Student: The target is a hemerythrin-like domain-containing protein from Gammaproteobacteria.

Target sequence: MTTPDCSTIPQVALDFMNTVHCEELTLVQSISGLIDAESPDNNRISELLAQWVTHTEQHFERENRYMQEYRFPAYPVHSHEHDAALEQIRQVQRQWDQQQDIESLKQYLQHDWPAWFKNHISTMDFITAQFLSQFDFEVEL

Starting minibinder: SIRKTEHMIRAIQNVLALMYKNLRGQAKKNPTAARWMRIFVKALEKFLAENDALLKKLKIIKAMS

Backbone model:
Amino acid sequence: MTTPDCSTIPQVALDFMNTVHCEELTLVQSISGLIDAESPDNNRISELLAQWVTHTEQHFERENRYMQEYRFPAYPVHSHEHDAALEQIRQVQRQWDQQQDIESLKQYLQHDWPAWFKNHISTMDFITAQFLSQFDFEVEL
Amino acid sequence: SIRKTEHMIRAIQNVLALMYKNLRGQAKKNPTAARWMRIFVKALEKFLAENDALLKKLKIIKAMS
Repeated sequence: MTTPDCSTIPQVALDFMNTVHCEELTLVQSISGLIDAESPDNNRISELLAQWVTHTEQHFERENRYMQEYRFPAYPVHSHEHDAALEQIRQVQRQWDQQQDIESLKQYLQHDWPAWFKNHISTMDFITAQFLSQFDFEVEL
Repeated sequence: SIRKTEHMIRAIQNVLALMYKNLRGQAKKNPTAARWMRIFVKALEKFLAENDALLKKLKIIKAMS
């Protein structure tokens, strides 16, 4: 089944963030599906992990840029969490490229990351989006 | 530029009011989320405290209008 189910993602006040969050979940769910396959395609998993890292880098950079432009007071805290989360994803990618450890990747993608993702969106992204939504700006995707 | 600063301060005040409501709900349901919300609240409160004189001026201007 290839249709993404983004109904579980907490929603925020800015539509572009909700769209990007859904795209990210769709990537993670695609990787998770490959991991659960009877004969996992390791090359395709590596390819999608790289796409996920790039997508996350672009999403965090965009949010950081808007927070800086409007001088959001919690920008240092929010951007620090972005750096930590991205480093975790990059570490998981490196470990996968070195070891192809299905069980470690599965634990991260199906348990650790989803818990972080929902908490981050429902707290930091929710407040940040509420702040930014009070300004008239154009979104560049 | 004073109007842009006033808008930003008002936006922060609006967000802070929302955060106080959400923090009450989060404290019992999700301790990790409540901790992150408190960190955000502290950052916003610090900003407003550092701009206290401007906030007092905005209250006076609003009361006069």

Tutor: Every structure and binding outcome here is a prediction, not a measurement.

Student: The binder's Ala11, in helix 1, nestles against target Phe131, Gln134 and Phe135. How's binding affected by Ala11Tyr?

Tutor: Very negatively, by prediction. No reliable bound arrangement emerges, probably because a tyrosine ring cannot fit where a methyl group sat.

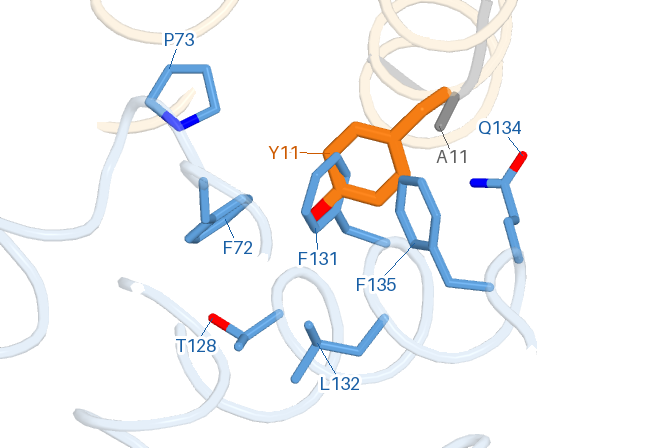
Ala11Tyr overlaid on the earlier pose, with the old side chain gray, the new one orange, and target residues including Phe131, Gln134 and Phe135 blue. Throughout, dashed lines are the polar contacts of just the one model drawn; the text follows the consensus of the predictions, so the two can differ.

Student: The binder's Ile12 touches target Pro73 and Phe131. What's Ile12Tyr likely to do to binding?

Tutor: Likely diminish it greatly. The mutant has no convincing predicted placement, suggesting that tyrosine is too bulky or polar for this hydrophobic spot.

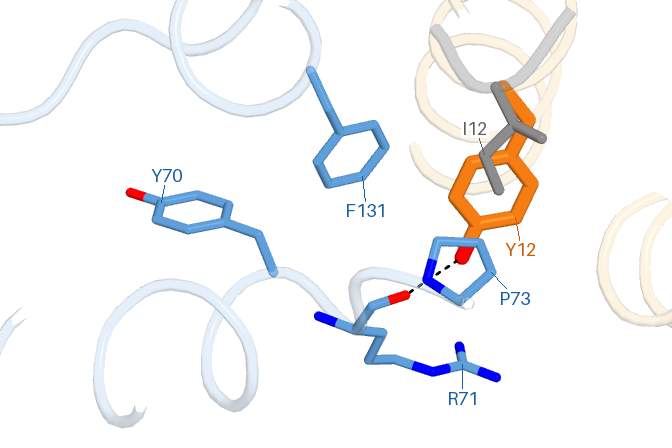
Ile12Tyr beside target Tyr70, Arg71, Pro73 and Phe131.

Student: Asn30, in the binder's loop, grazes target Asn119. Does Asn30His bind more poorly than the working design?

Tutor: Yes, it is predicted to. His30 finds no lasting partner, and binder Met37 loses target Ile127. The changed loop may seat helix 2 differently.

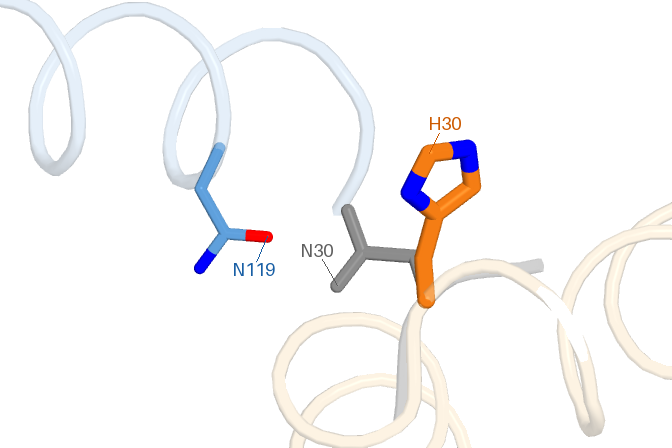
Asn30His near target Asn119.

Student: The binder's Ile12 meets target Pro73 and Phe131, and its Leu18 meets target Phe126 and Gln130. Its Asn22 and Ala33 skim target Phe126 and Thr123, respectively. Is it improved by Ile12Asn, Leu18Val, Asn22Glu and Ala33Ile?

Tutor: It appears not; predicted binding worsens sharply, leaving no dependable pose. Making position 12 polar could be responsible, but that change isn't isolated.

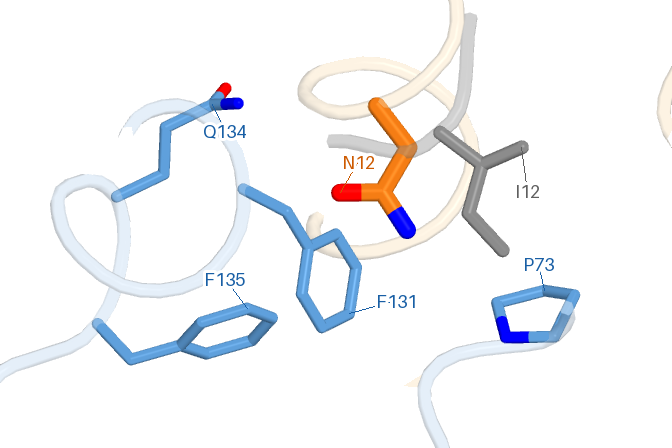
Ile12Asn overlaid on the earlier pose, near target Pro73 and Phe131.

Student: Phe47, in the binder's helix 2, rests on target Pro73. Does Phe47Ile lose affinity?

Tutor: Yes, much predicted affinity is lost, and the placement becomes uncertain. Isoleucine branches close to the backbone, which may be awkward here.

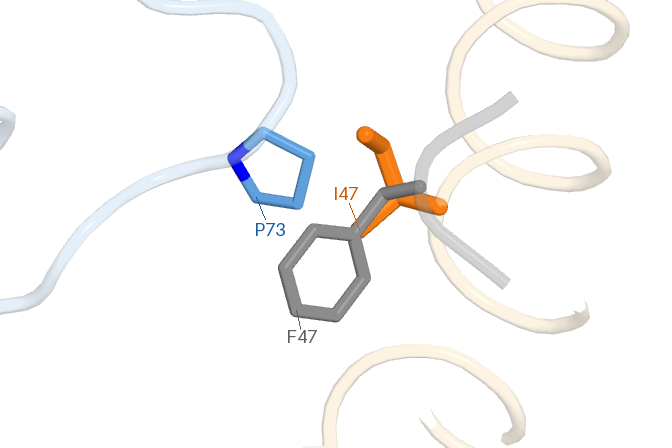
Phe47Ile beside target Pro73.

Student: The binder's Thr32, early in helix 2, only brushes target Asn119. What does Thr32Gly do to the strength of the complex?

Tutor: Weakens it greatly in the prediction, with no trustworthy pose. So faint a contact doesn't explain that; glycine may loosen the helix.

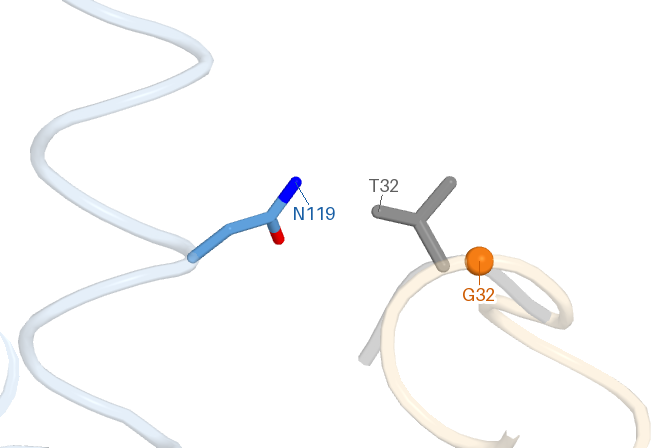
Thr32Gly overlaid on the earlier pose, near target Asn119.

Student: The binder's His7 and Ala11 both engage target Gln134 and Phe135, its Asn22 grazes target Phe126, and its Ala43 meets target Ala74. How's binding affected by His7Thr, Ala11Leu, Asn22Leu and Ala43Ile?

Tutor: Very negatively, as modelled, and no credible complex emerges. Crowding at position 11 would echo the tyrosine result, though any of these changes could contribute.

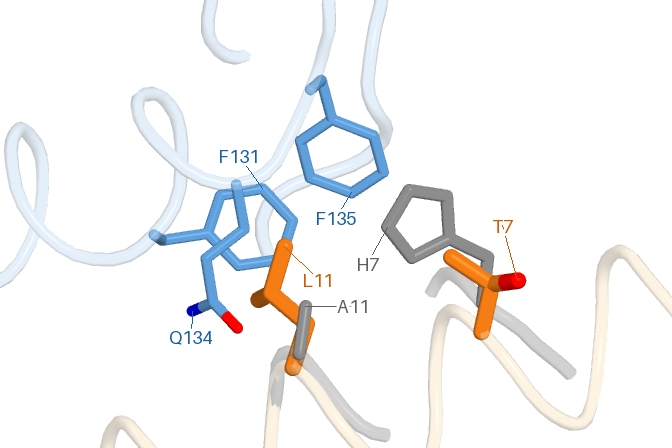
Ala11Leu and His7Thr overlaid on the earlier pose, near target Phe131, Gln134 and Phe135.

Student: Back to binder Ala11, against target Phe131, Gln134 and Phe135. What's Ala11Thr likely to do to binding?

Tutor: Likely diminish it, the prediction says. The binder sits differently, with Thr11 against target Phe126, Ile127 and Gln130. Even modest extra bulk seems too much for the original niche.

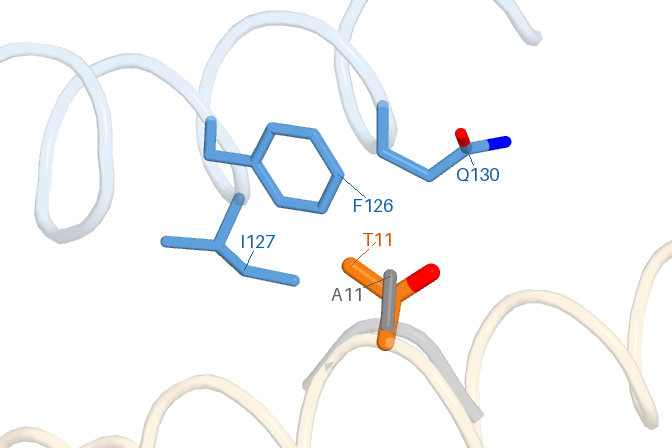
Ala11Thr near target Phe126, Ile127 and Gln130, with the old binder overlaid on the new pose.

Student: The binder's Asn14, in helix 1, hydrogen-bonds to target Gln134. Would you say Asn14Gln binds more poorly than the working design?

Tutor: Yes, weaker binding is expected. Gln14 keeps only a glancing contact with that partner. The extra methylene probably moves the amide out of hydrogen-bonding position.

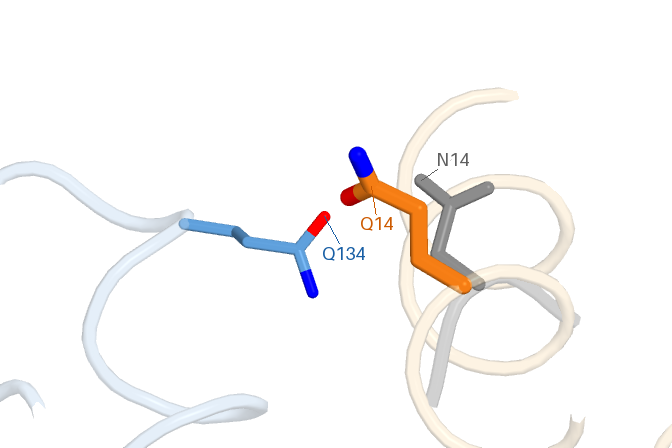
Asn14Gln beside target Gln134.

Student: The binder's Ile12 contacts target Pro73 and Phe131, and its Ala43 contacts target Ala74. Its Asn22 and Thr32 brush target Phe126 and Asn119, respectively. Is it improved by Ile12Tyr, Asn22Ile, Thr32Leu and Ala43Trp?

Tutor: It appears not; computed binding is far worse, without a reliable pose. Ile12Tyr was very damaging alone, so this says little about the others.

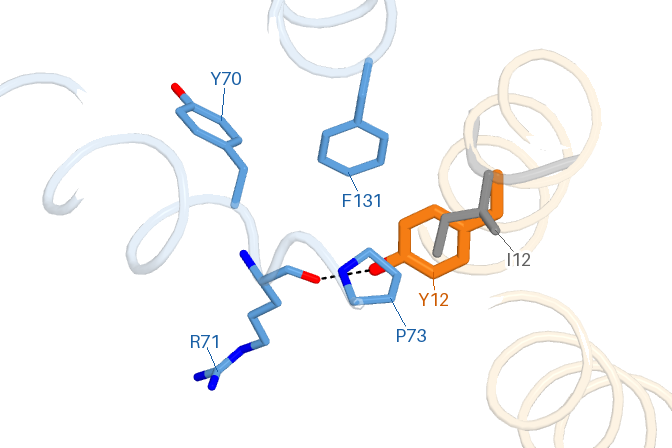
Ile12Tyr among target Tyr70, Arg71, Pro73 and Phe131.

Student: Phe40, in the binder's helix 2, lies against target Phe72, Ala74, Val77, His78, Met124 and Ile127. Does Phe40Gln lose affinity?

Tutor: No, it gains a great deal of predicted affinity and becomes the working design. Gln40 still touches target Ala74, Met124 and Ile127, and hydrogen-bonds to the backbone of target Thr123. Binder Val15 gains target Ile127 and binder Leu44 gains target Phe72, while binder Ala43 leaves target Ala74. The ring may have been too bulky for the helices to settle, and the hydrogen bond may help too.

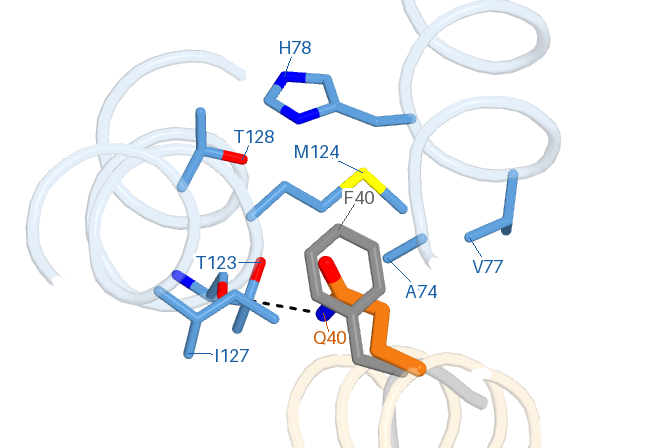
Phe40Gln among target Ala74, Thr123, Met124 and Ile127.

Student: The binder's Trp36, in helix 2, now leans on target Val77 and Met124. What does Trp36Lys do to the strength of the complex?

Tutor: Weakens it severely, as modelled, and no clear placement remains. This design seems to depend on the ring's broad hydrophobic face.

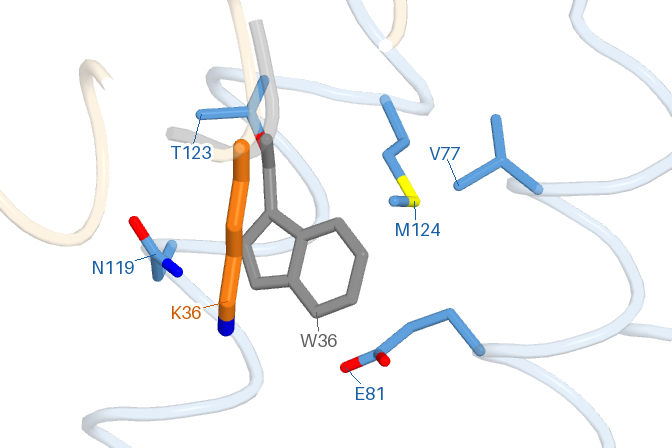
Trp36Lys overlaid on the earlier pose, near target Val77, Glu81 and Met124.

Student: Binder Met19 touches target Ile127, binder Ile39 touches target Val77, and binder Gln40 engages target Ala74, Thr123, Met124 and Ile127. How's binding affected by Met19Gly, Asn22Phe, Ile39Ala and Gln40Leu?

Tutor: Positively, by prediction, so all four enter the working design. Leu40 gives up the hydrogen bond but fits against target Val77, Thr123, Met124 and Ile127. Phe22 reaches target Thr123, while Gly19 and Ala39 hardly reach their old partners.

Elsewhere, binder Met8 gains target Phe135, binder Trp36 gains target Trp116, and binder Asn30 hydrogen-bonds to target Asn119, though binder Leu44 loses target Phe72. Redistributing bulk may improve the fit to this largely hydrophobic surface, but no single change can take the credit.

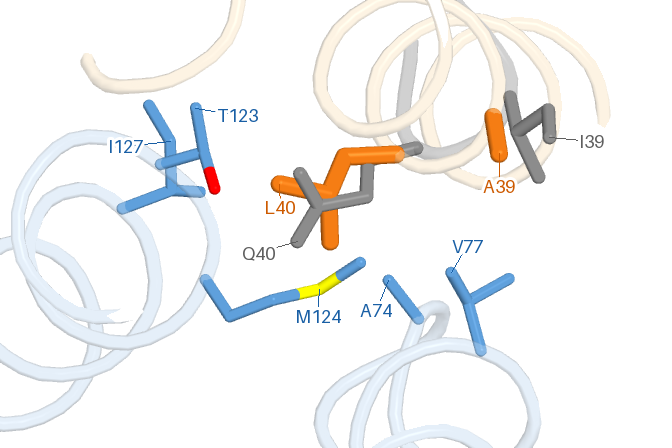
Gln40Leu and Ile39Ala near target Val77, Thr123, Met124 and Ile127.

Student: Binder Trp36 now contacts target Glu81, Trp116, Asn119, His120 and Met124. Does Trp36Lys bind more poorly than this working design?

Tutor: No, predicted binding is comparable, and tryptophan stays. Lys36 forms a salt bridge with target Glu81, hydrogen-bonds to target Asn119 and lies along target Thr123 and Met124, while binder Asn30 loses its hydrogen bond. The new polar contacts plausibly offset the missing ring, so the cost of a change can depend on its surroundings.

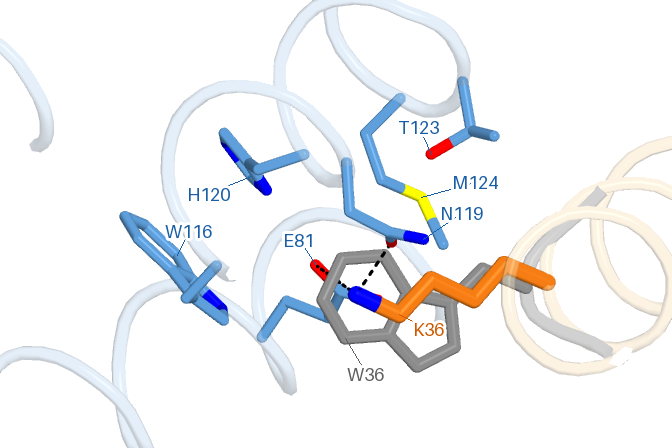
Trp36Lys among target Glu81, Trp116, Asn119 and Met124.

Student: The binder's His7 hydrogen-bonds to the backbone of target Gln134 and touches target Phe135. Its Ala33 skims target Asn119 and Thr123, its Ala39 skims target Val77, and its Ala43 again meets target Ala74. Is it improved by His7Asp, Ala33Asn, Ala39Tyr and Ala43Tyr?

Tutor: It appears not; predicted binding falls steeply, with no convincing pose. The tyrosines might crowd helix 2 off the target, or losing His7 might matter; the effects can't be separated.

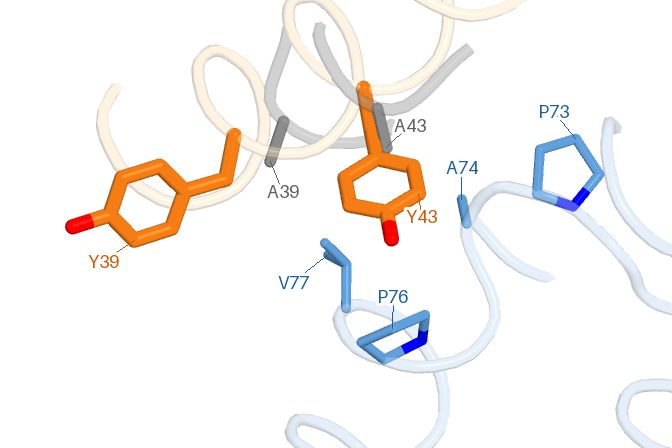
Ala43Tyr and Ala39Tyr near target Pro73, Ala74, Pro76 and Val77.

Student: The binder's Arg10 grazes target Gln134, and its Leu18 covers target Phe126 and Gln130. Its Met37 meets target Thr123 and Ile127, and its Leu44 meets target Pro73. Does the mutant with Arg10His, Leu18Asp, Met37Leu and Leu44Ser lose affinity?

Tutor: Yes, the predicted loss is large. His10, Asp18 and Ser44 make only faint contacts, and Leu37 has none that persist. The binder shifts: its Met8 leaves target Phe131 for Tyr70 and Arg71, its Phe22 trades target Thr123 for Phe126, and its Val15 loses target Ile127. Replacing two interface leucines with polar residues is a plausible cause, though neither change is isolated.

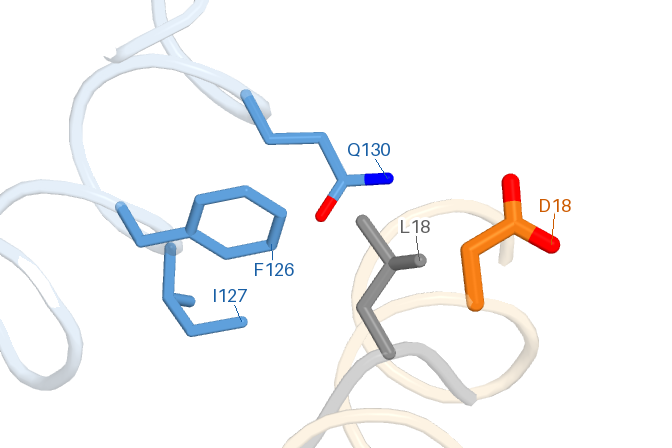
Leu18Asp near target Phe126, Ile127 and Gln130.

Student: Binder Phe47 still rests on target Pro73. What does Phe47Gly do to the strength of the complex?

Tutor: Strengthens it in the prediction, and the change is kept. Gly47 scarcely reaches the proline, binder Leu44 gains target Ala74, and binder Ile12 loses target Phe131. Removing the side chain may let helix 2 settle against the target's loop in a way branched isoleucine could not, although that mutant came from an earlier design.

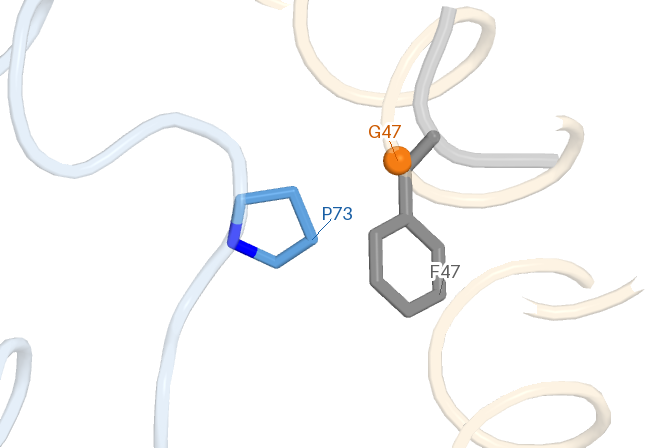
Phe47Gly beside target Pro73.

Student: The binder's Met8 touches target Phe131 and Phe135, its Trp36 sits in the target patch around Trp116 and Met124, its Ala43 meets target Ala74, and its Ala49 has no regular partner. How's binding affected by Met8Ala, Trp36Lys, Ala43His and Ala49Lys?

Tutor: It isn't, really, as computed, so the working design stands. Ala8 and Lys49 make no lasting contact. Lys36 again pairs with target Glu81 and Asn119, and His43 touches target Ala74, Pro76 and Val77. Binder Asn30 loses its hydrogen bond, and binder Leu40 loses target Val77 and Thr123. Gains and losses may cancel.

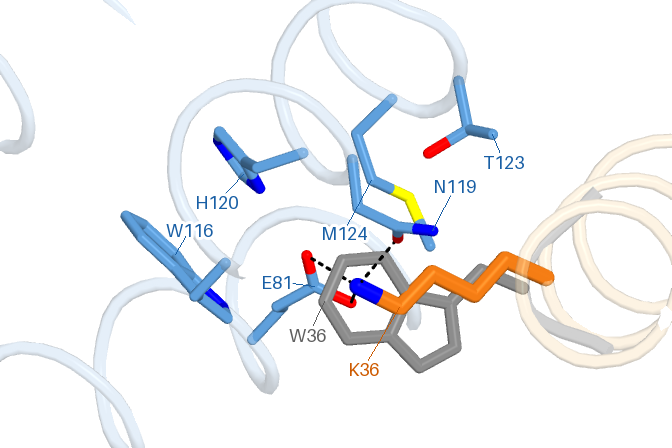
Trp36Lys near target Glu81, Asn119, Thr123 and Met124.

Student: Which design is best overall?

Tutor: The one carrying Met19Gly, Asn22Phe, Ile39Ala, Phe40Leu and Phe47Gly, which is predicted to bind far better than the start.

Its sequence: SIRKTEHMIRAIQNVLALGYKFLRGQAKKNPTAARWMRALVKALEKGLAENDALLKKLKIIKAMS

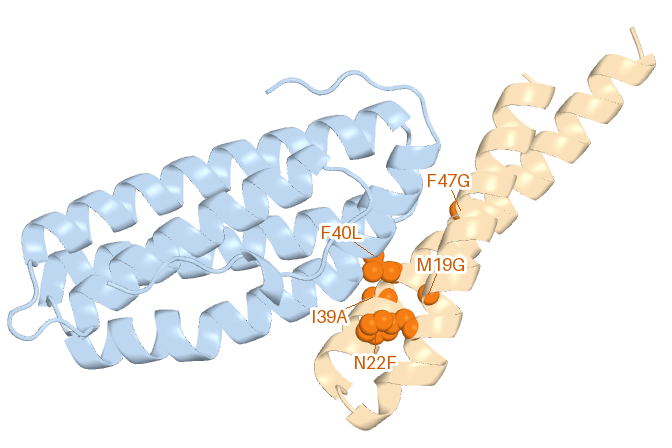
The final complex, with the target pale blue, the binder pale orange and side chains that differ from the start as orange spheres.

Student: What does this target want from a binder?

Tutor: The predictions favor a closely fitting hydrophobic face edged with hydrogen bonds. On binder helix 1, that means tiny Ala11 against target Phe131 and Phe135, Ile12 on target Pro73, and Val15 and Leu18 along the target helix from Phe126 to Phe131. Binder His7 and Asn14 hydrogen-bond to target Gln134, and the binder's loop residue Asn30 to target Asn119.

On binder helix 2, they favor glutamine or, with its accompanying changes, leucine over phenylalanine at position 40, facing target Met124 and Ile127. The binder's Met37 and Leu44 extend the hydrophobic face, and glycine suits position 47. Position 36 takes tryptophan, with lysine comparable only in the later designs, where it reaches target Glu81.

They disfavor enlarging binder position 11, tyrosine at 12, glutamine at 14, histidine at 30, glycine at 32 and isoleucine at 47. Less certainly, since those changes came in groups, they also disfavor polar residues at 18 and 44 and large rings at 39 and 43.